# Fitting a minibinder to a putative nucleic acid-binding protein

The site on this putative nucleic acid-binding protein from Pseudomonadota poses a mixed chemical problem: nonpolar side chains lie among acidic and basic ones. A two-helix minibinder must cover the oily surface without leaving charges stranded.

Target: MVVFDTSILALAFDENANPPTDPATGELLTQCSARIDYLIKSLSTAKTRVLIPTPVMAEYLVRAGMDRDKRLTELTGSRVFVIAPFDIRAAVECAGIEDADYVRLRAVPESETKAKVKFDRQIIATAIARSATVIYTGDIGLASRAKRNNIEVVMTWELSLPPVDPQFELQYGEEEMGHVAVLSAQSMGE

Starting binder: DDEPGATPEDAERNERNDALFFSLILEQRSLQRNRGSLSAVEAAFREFLARQAEIRARRAERRARQ

A model of the two together, with the target as the first chain:
Amino acid sequence: MVVFDTSILALAFDENANPPTDPATGELLTQCSARIDYLIKSLSTAKTRVLIPTPVMAEYLVRAGMDRDKRLTELTGSRVFVIAPFDIRAAVECAGIEDADYVRLRAVPESETKAKVKFDRQIIATAIARSATVIYTGDIGLASRAKRNNIEVVMTWELSLPPVDPQFELQYGEEEMGHVAVLSAQSMGE
Amino acid sequence: DDEPGATPEDAERNERNDALFFSLILEQRSLQRNRGSLSAVEAAFREFLARQAEIRARRAERRARQ
């Protein structure tokens, strides 16, 4: 079982959602759409269910605006999404979340509020309580806190691309069909 | 959560429905990129979700009658 945060949900259900900035280049993440497609295919092949903590669901539905009812039906219409409340089990896990360096936590950047930290702790606690193995996110603050609590994280820019198809490479590769390969690579940069 | 006492046939059906749901997500994403067929896939997705809601409602009715 894996966890999606709000940013990953938005990318999964809206092809036109803005990709994140890739910290390695300082530019918009290339091939974001292909990475999300490959993630969804990989989860399907592995028969993996997706945990959605109710704080994430709330944020996602607030952002949906006029699409709220459609998004709600998509999240609740299948057993693939496990909607997980912040229950007693999660509350106990939340109390046990360790911050590896208490002094460093007091130097929290101004971009992180007490409310944001509380929100992120609830997500991590719910993940632990439900035995989730990975959190998928584009949020650096959530990722840092999850890693300090021994939860694996995959950032949006760390998502794998599908294996290079030898036939596609020969047909559309850098040596023969450069403009086609460039267009394919740019499908995620939009 | 999974329903208690699910049969092997129920488990197989659940796996097929899960795979179909993932496939519909991927198809909707593909058709958002290609606007020409988006409405047909959105209709299929709505129909799938409606059938799942009906199945859940029928299961809840059966449990309430016990």

All structures and binding effects here come from computation, not measurement. Mutations are always in the binder, and each trial is compared with the reference, the best design so far.

## Helix 2 and the end of helix 1

Trial 1. What does F45L do in helix 2, where the phenylalanine rests against target F13?

Result: The modelled interaction is about unchanged. Leucine leaves F13 and only grazes target E74, so the aromatic contact seems dispensable. The reference stays.

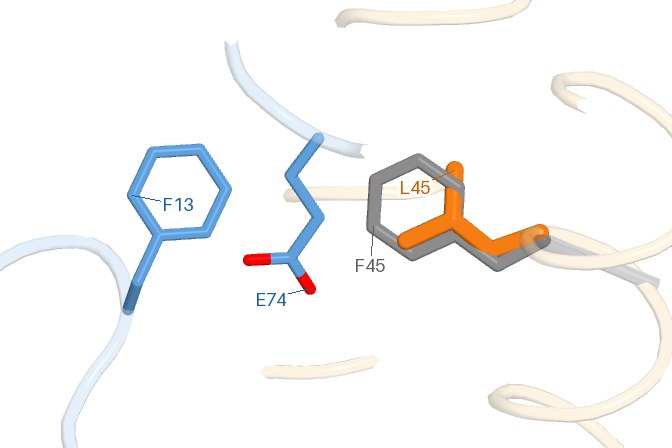
F45L near target F13 and E74, with the old side chain gray, the new one orange and target residues blue. Each close-up shows one of several predicted models, with close polar atoms joined by dashes; the text follows the consensus of the predictions, so the two can differ.

Trial 2. Binder R33 hydrogen-bonds to target S33 and forms a salt bridge with target D37. How does R33E fare?

Result: By the model, it is far less likely to bind, with no reliable placement. Glutamate probably turns attraction to D37 into repulsion.

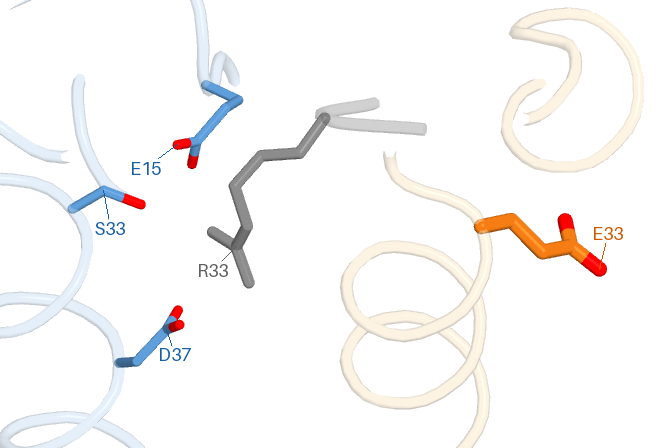
R33E laid onto the reference pose, near target E15, S33 and D37.

Trial 3. What about R33Y, at the same contact with target S33 and D37?

Result: Predicted binding is again far weaker, and the pose uncertain. Tyrosine is neutral, so both results suggest a need for arginine's positive charge or reach. Arginine stays.

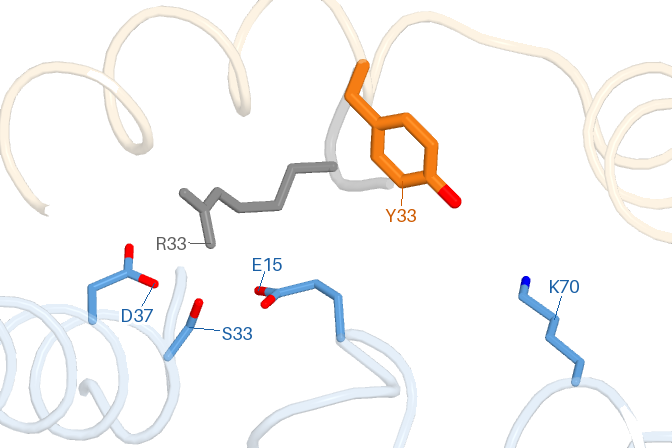
R33Y laid onto the reference pose, near target S33 and D37.

## The middle of helix 1

Trial 4. Binder F21 lies against target S78, V80 and F81. What follows from F21A?

Result: Predicted binding holds level. The binder shifts, alanine meets target R79 and V80, and binder I25 moves from target F13 to F81. This rearrangement may compensate for the missing ring. The mutation is not kept.

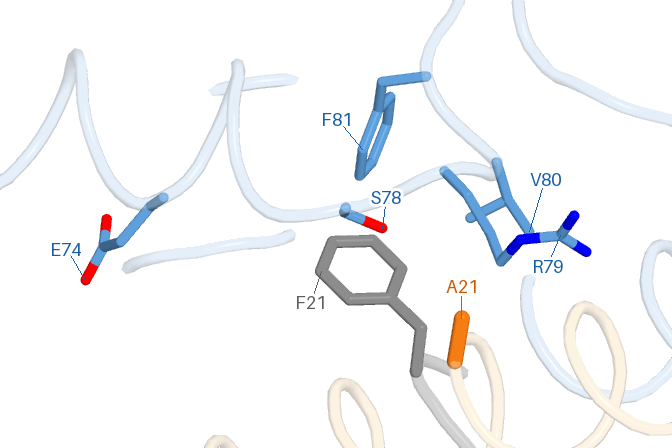
F21A beside target S78, R79, V80 and F81.

Trial 5. How does L26D affect a position that contacts target D37, I40 and K41?

Result: The modelled interaction gets far weaker, and no dependable pose emerges. Aspartate likely gives up nonpolar packing while bringing negative charge near D37. Leucine stays.

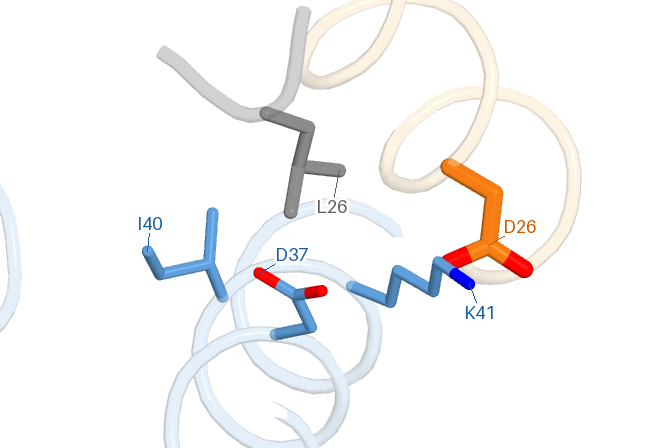
L26D laid onto the reference pose, near target D37, I40 and K41.

Trial 6. Binder F22 covers target L43, S44 and V80. What does F22I change?

Result: The variant is far less likely to bind, by the model, which cannot place it with confidence. Isoleucine is nonpolar too, but its shorter, branched shape probably cannot fill the ring's space. Phenylalanine stays.

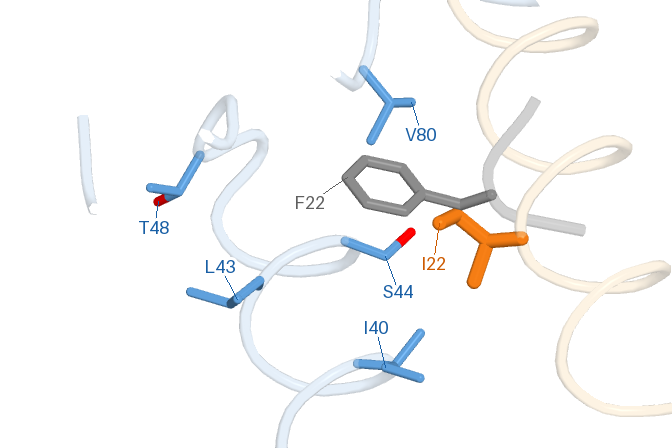
F22I near target L43, S44 and V80.

## The N-terminal region

Trial 7. What happens with D2L, at a loop residue forming a salt bridge to target R49?

Result: Predicted binding hardly moves. Leucine finds no lasting partner, suggesting that this bridge, on a presumably flexible tail, adds little. The reference is unchanged.

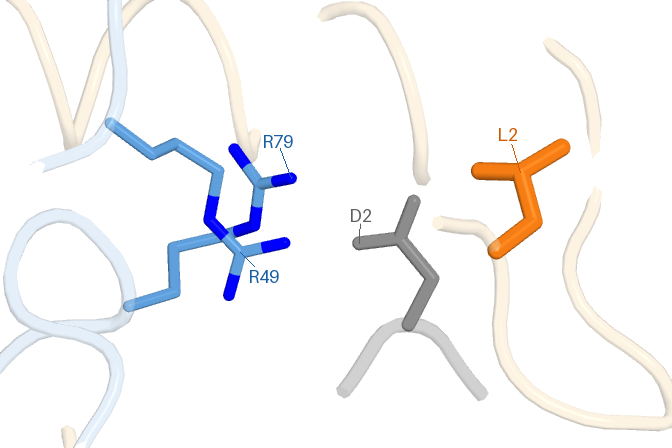
D2L near target R49 and R79.

Trial 8. Binder N14, early in helix 1, touches target R79. What is the effect of N14D?

Result: The design is predicted to bind far more tightly and becomes the reference. Aspartate still touches R79, and a negative charge of similar size plausibly suits that arginine, although no salt bridge appears here. The gain comes despite lost contacts from binder L49 to target E74 and binder R56 to the backbone of target T76.

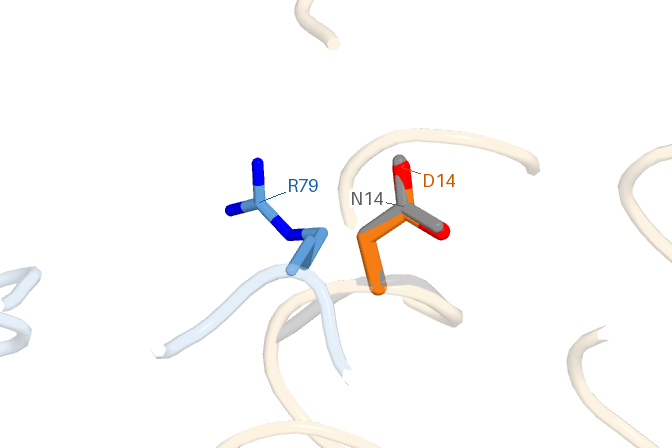
N14D beside target R79.

## Along both helices

Trial 9. Binder F45 now has no consistent target contact. What does F45L do in this setting?

Result: The modelled interaction gets stronger, and F45L joins the reference. Leucine only brushes target E74, but binder F22 gains target I40, binder L49 regains E74, and binder R56 hydrogen-bonds to the backbone of target G77. Binder R29 stops packing against target A12. The smaller side chain may let the helices settle better. Given trial 1, its value depends on the background.

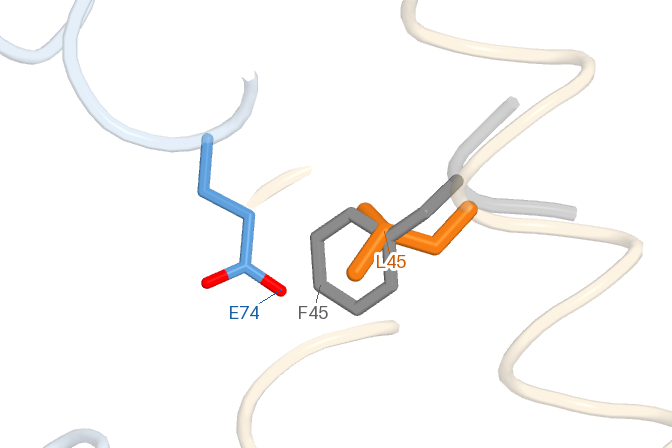
F45L beside target E74.

Trial 10. How does L26A fare where leucine meets target D37, I40 and K41?

Result: It is predicted to bind far more weakly, without a trustworthy pose, and is dropped. Alanine adds no charge, so lost nonpolar bulk could explain both mutations at this position.

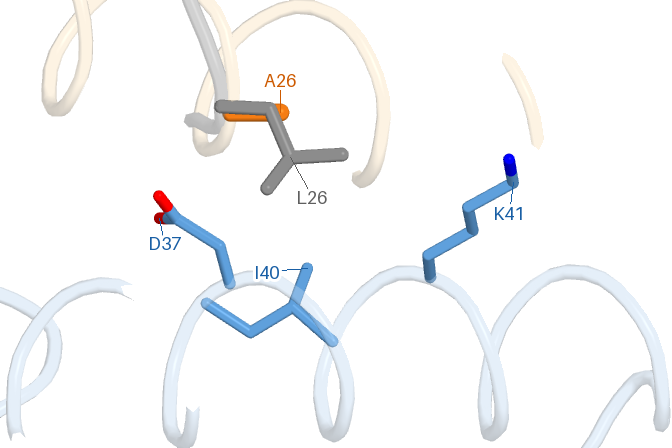
L26A near target D37, I40 and K41.

Trial 11. Binder E42 in helix 2 pairs with target K70. What comes of E42F?

Result: Binding becomes far less likely, by the model. Phenylalanine makes no lasting target contact, and binder L49 loses target E74, though binder I25 gains target I40. The missing salt bridge is the likely cost, so glutamate stays.

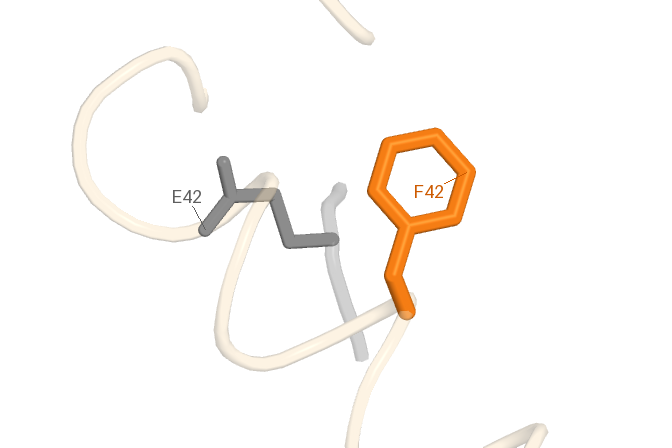
E42F, with the old binder laid onto the new pose and no target residue close enough to draw.

Trial 12. Binder Q32 leans on target E15. What does Q32L do?

Result: The modelled interaction gets far weaker, and the mutation is discarded. Leucine still touches E15, so the contacts offer no explanation. A polar amide may simply be a better neighbour for a carboxylate.

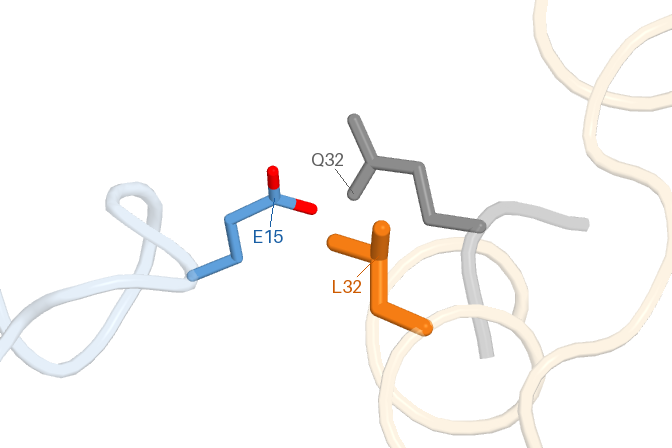
Q32L beside target E15.

Trial 13. Binder L49 sits against target T73, E74 and G77. How does L49F compare?

Result: This variant is predicted to bind more tightly and becomes the reference. The ring keeps those partners, and binder F48 reaches target S78, while binder R56 loses its hydrogen bond to G77. Glycine has no side chain, which may leave room for a broad ring against the target helix.

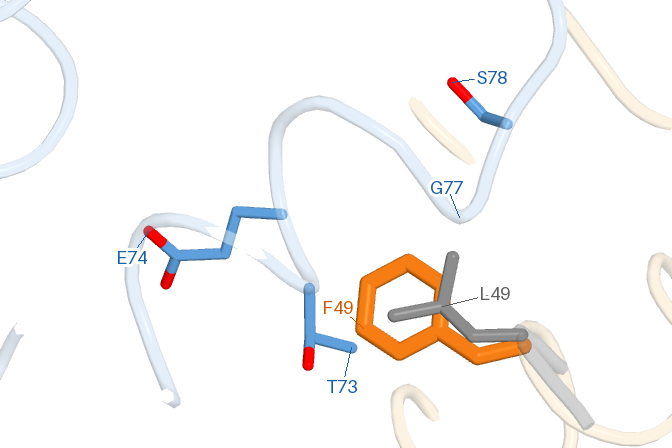
L49F beside target T73, E74, G77 and S78.

## The loops and both ends of helix 1

Trial 14. Binder G36, between the helices, has no steady contact with the target. What is the effect of G36A?

Result: Predicted binding weakens sharply, so glycine stays. Alanine also makes no lasting contact. Binder R35 gains a salt bridge to target E15, but binder F22 loses target I40. The turn may need backbone angles that glycine adopts most easily.

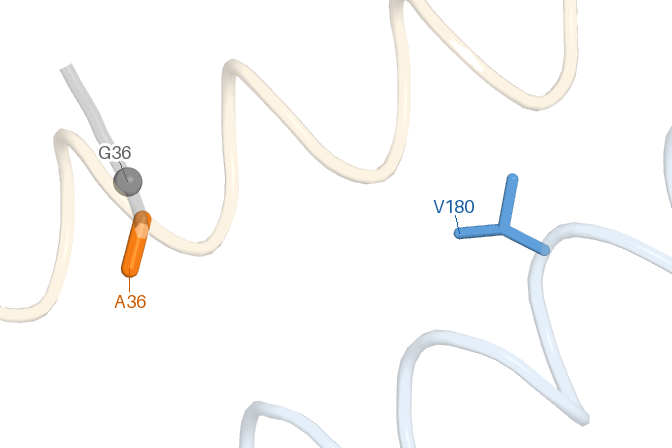
G36A with target V180.

Trial 15. What about E12P, at a position early in helix 1 with no regular target partner?

Result: The modelled interaction stays about the same, and the mutation is not kept. Proline has no partner either, although binder Q52 gains contact with target G77. Helices often tolerate proline near their start, which may apply here.

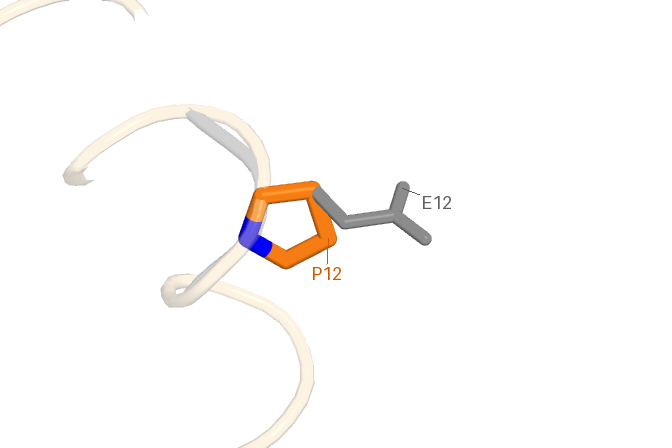
E12P, with no target residue close enough to draw.

Trial 16. Binder L31, late in helix 1, also lacks a steady target contact. How does L31F fare?

Result: By the model, it is far less likely to bind, so leucine stays. The pose shifts, and the ring finds no lasting partner. The contacts leave the cause open, but extra bulk might disturb the binder's own packing.

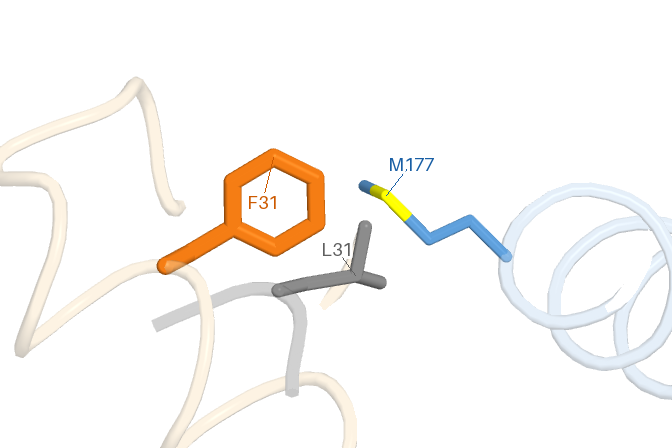
L31F with target M177.

Trial 17. Binder R29 hydrogen-bonds to the backbone of target L11, A12 and S33 and to the S33 side chain. It also touches target I36 and forms a salt bridge with target D37. What does R29F do?

Result: Predicted binding is far weaker, with no convincing pose. Phenylalanine offers neither charge nor side-chain hydrogen bonds, so the polar network probably collapses. Arginine stays.

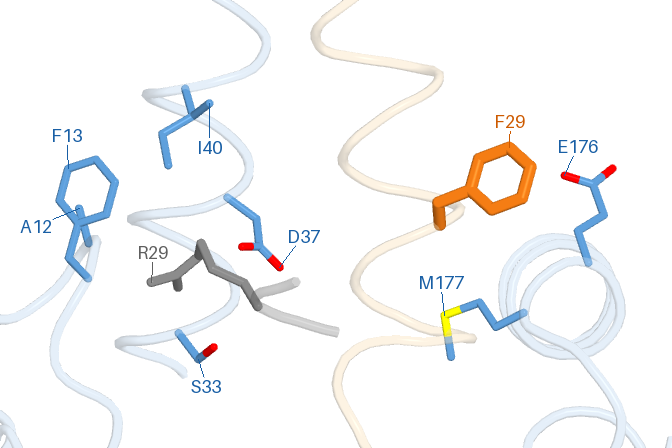
R29F laid onto the reference pose, near target A12, S33 and D37.

Trial 18. What happens when A6R in the N-terminal loop is combined with E12P and R13E in helix 1? None of the original residues holds a steady target contact.

Result: The modelled interaction gets stronger, and all three are kept. Binder P12 and E13 make no lasting contacts, while binder R6 lies near the like-charged target R79. Binder E3 gains a salt bridge to target R49, and binder Q52 touches target G77. The tail may be better positioned, but no single mutation can take credit. E12P alone made little difference, and the others were not tried separately.

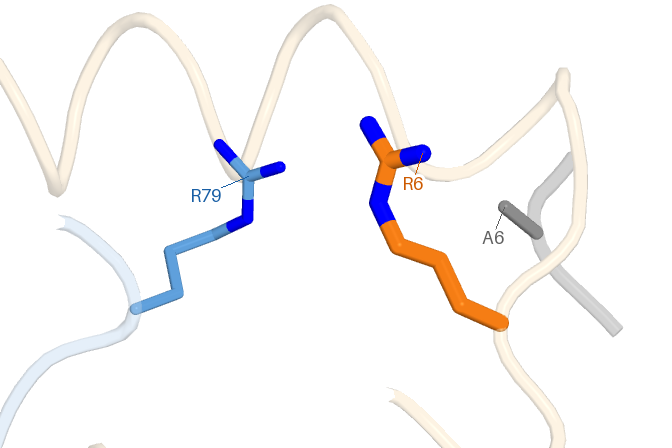
A6R near target R79.

## The whole interface

The best design overall carries A6R, E12P, R13E, N14D, F45L and L49F. It has a confidently modelled interface and is predicted to bind far more tightly than the starting binder.

Final binder: DDEPGRTPEDAPEDERNDALFFSLILEQRSLQRNRGSLSAVEAALREFFARQAEIRARRAERRARQ

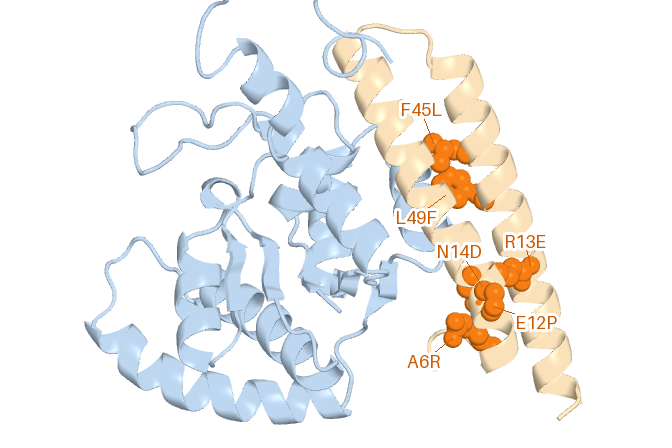
The final complex, with the target pale blue, the binder pale orange and side chains that differ from the start as orange spheres.

The predictions favor a nonpolar centre with matched charges around it. On the binder, F22 supplies a ring for target I40, L43, S44 and V80, and L26 supplies bulk beside target I40 and K41. Phenylalanine at binder position 49 suits target T73, E74 and G77, while leucine at 45 helps once D14 is present.

Around this centre, the model favors binder R29 and R33 facing target S33 and D37, binder Q32 beside target E15, and binder E42 opposite target K70. Target R79 appears to want acidic partners, forming salt bridges with binder E3, D14 and D18 in the final model.

The predictions argue against shrinking binder F22 or L26, placing acids near target D37, or trading these polar contacts for nonpolar ones. They also favor keeping binder L31 and G36, although neither steadily touches the target. Binder D2, E12 and F21 appear more forgiving, at least of the mutations tried.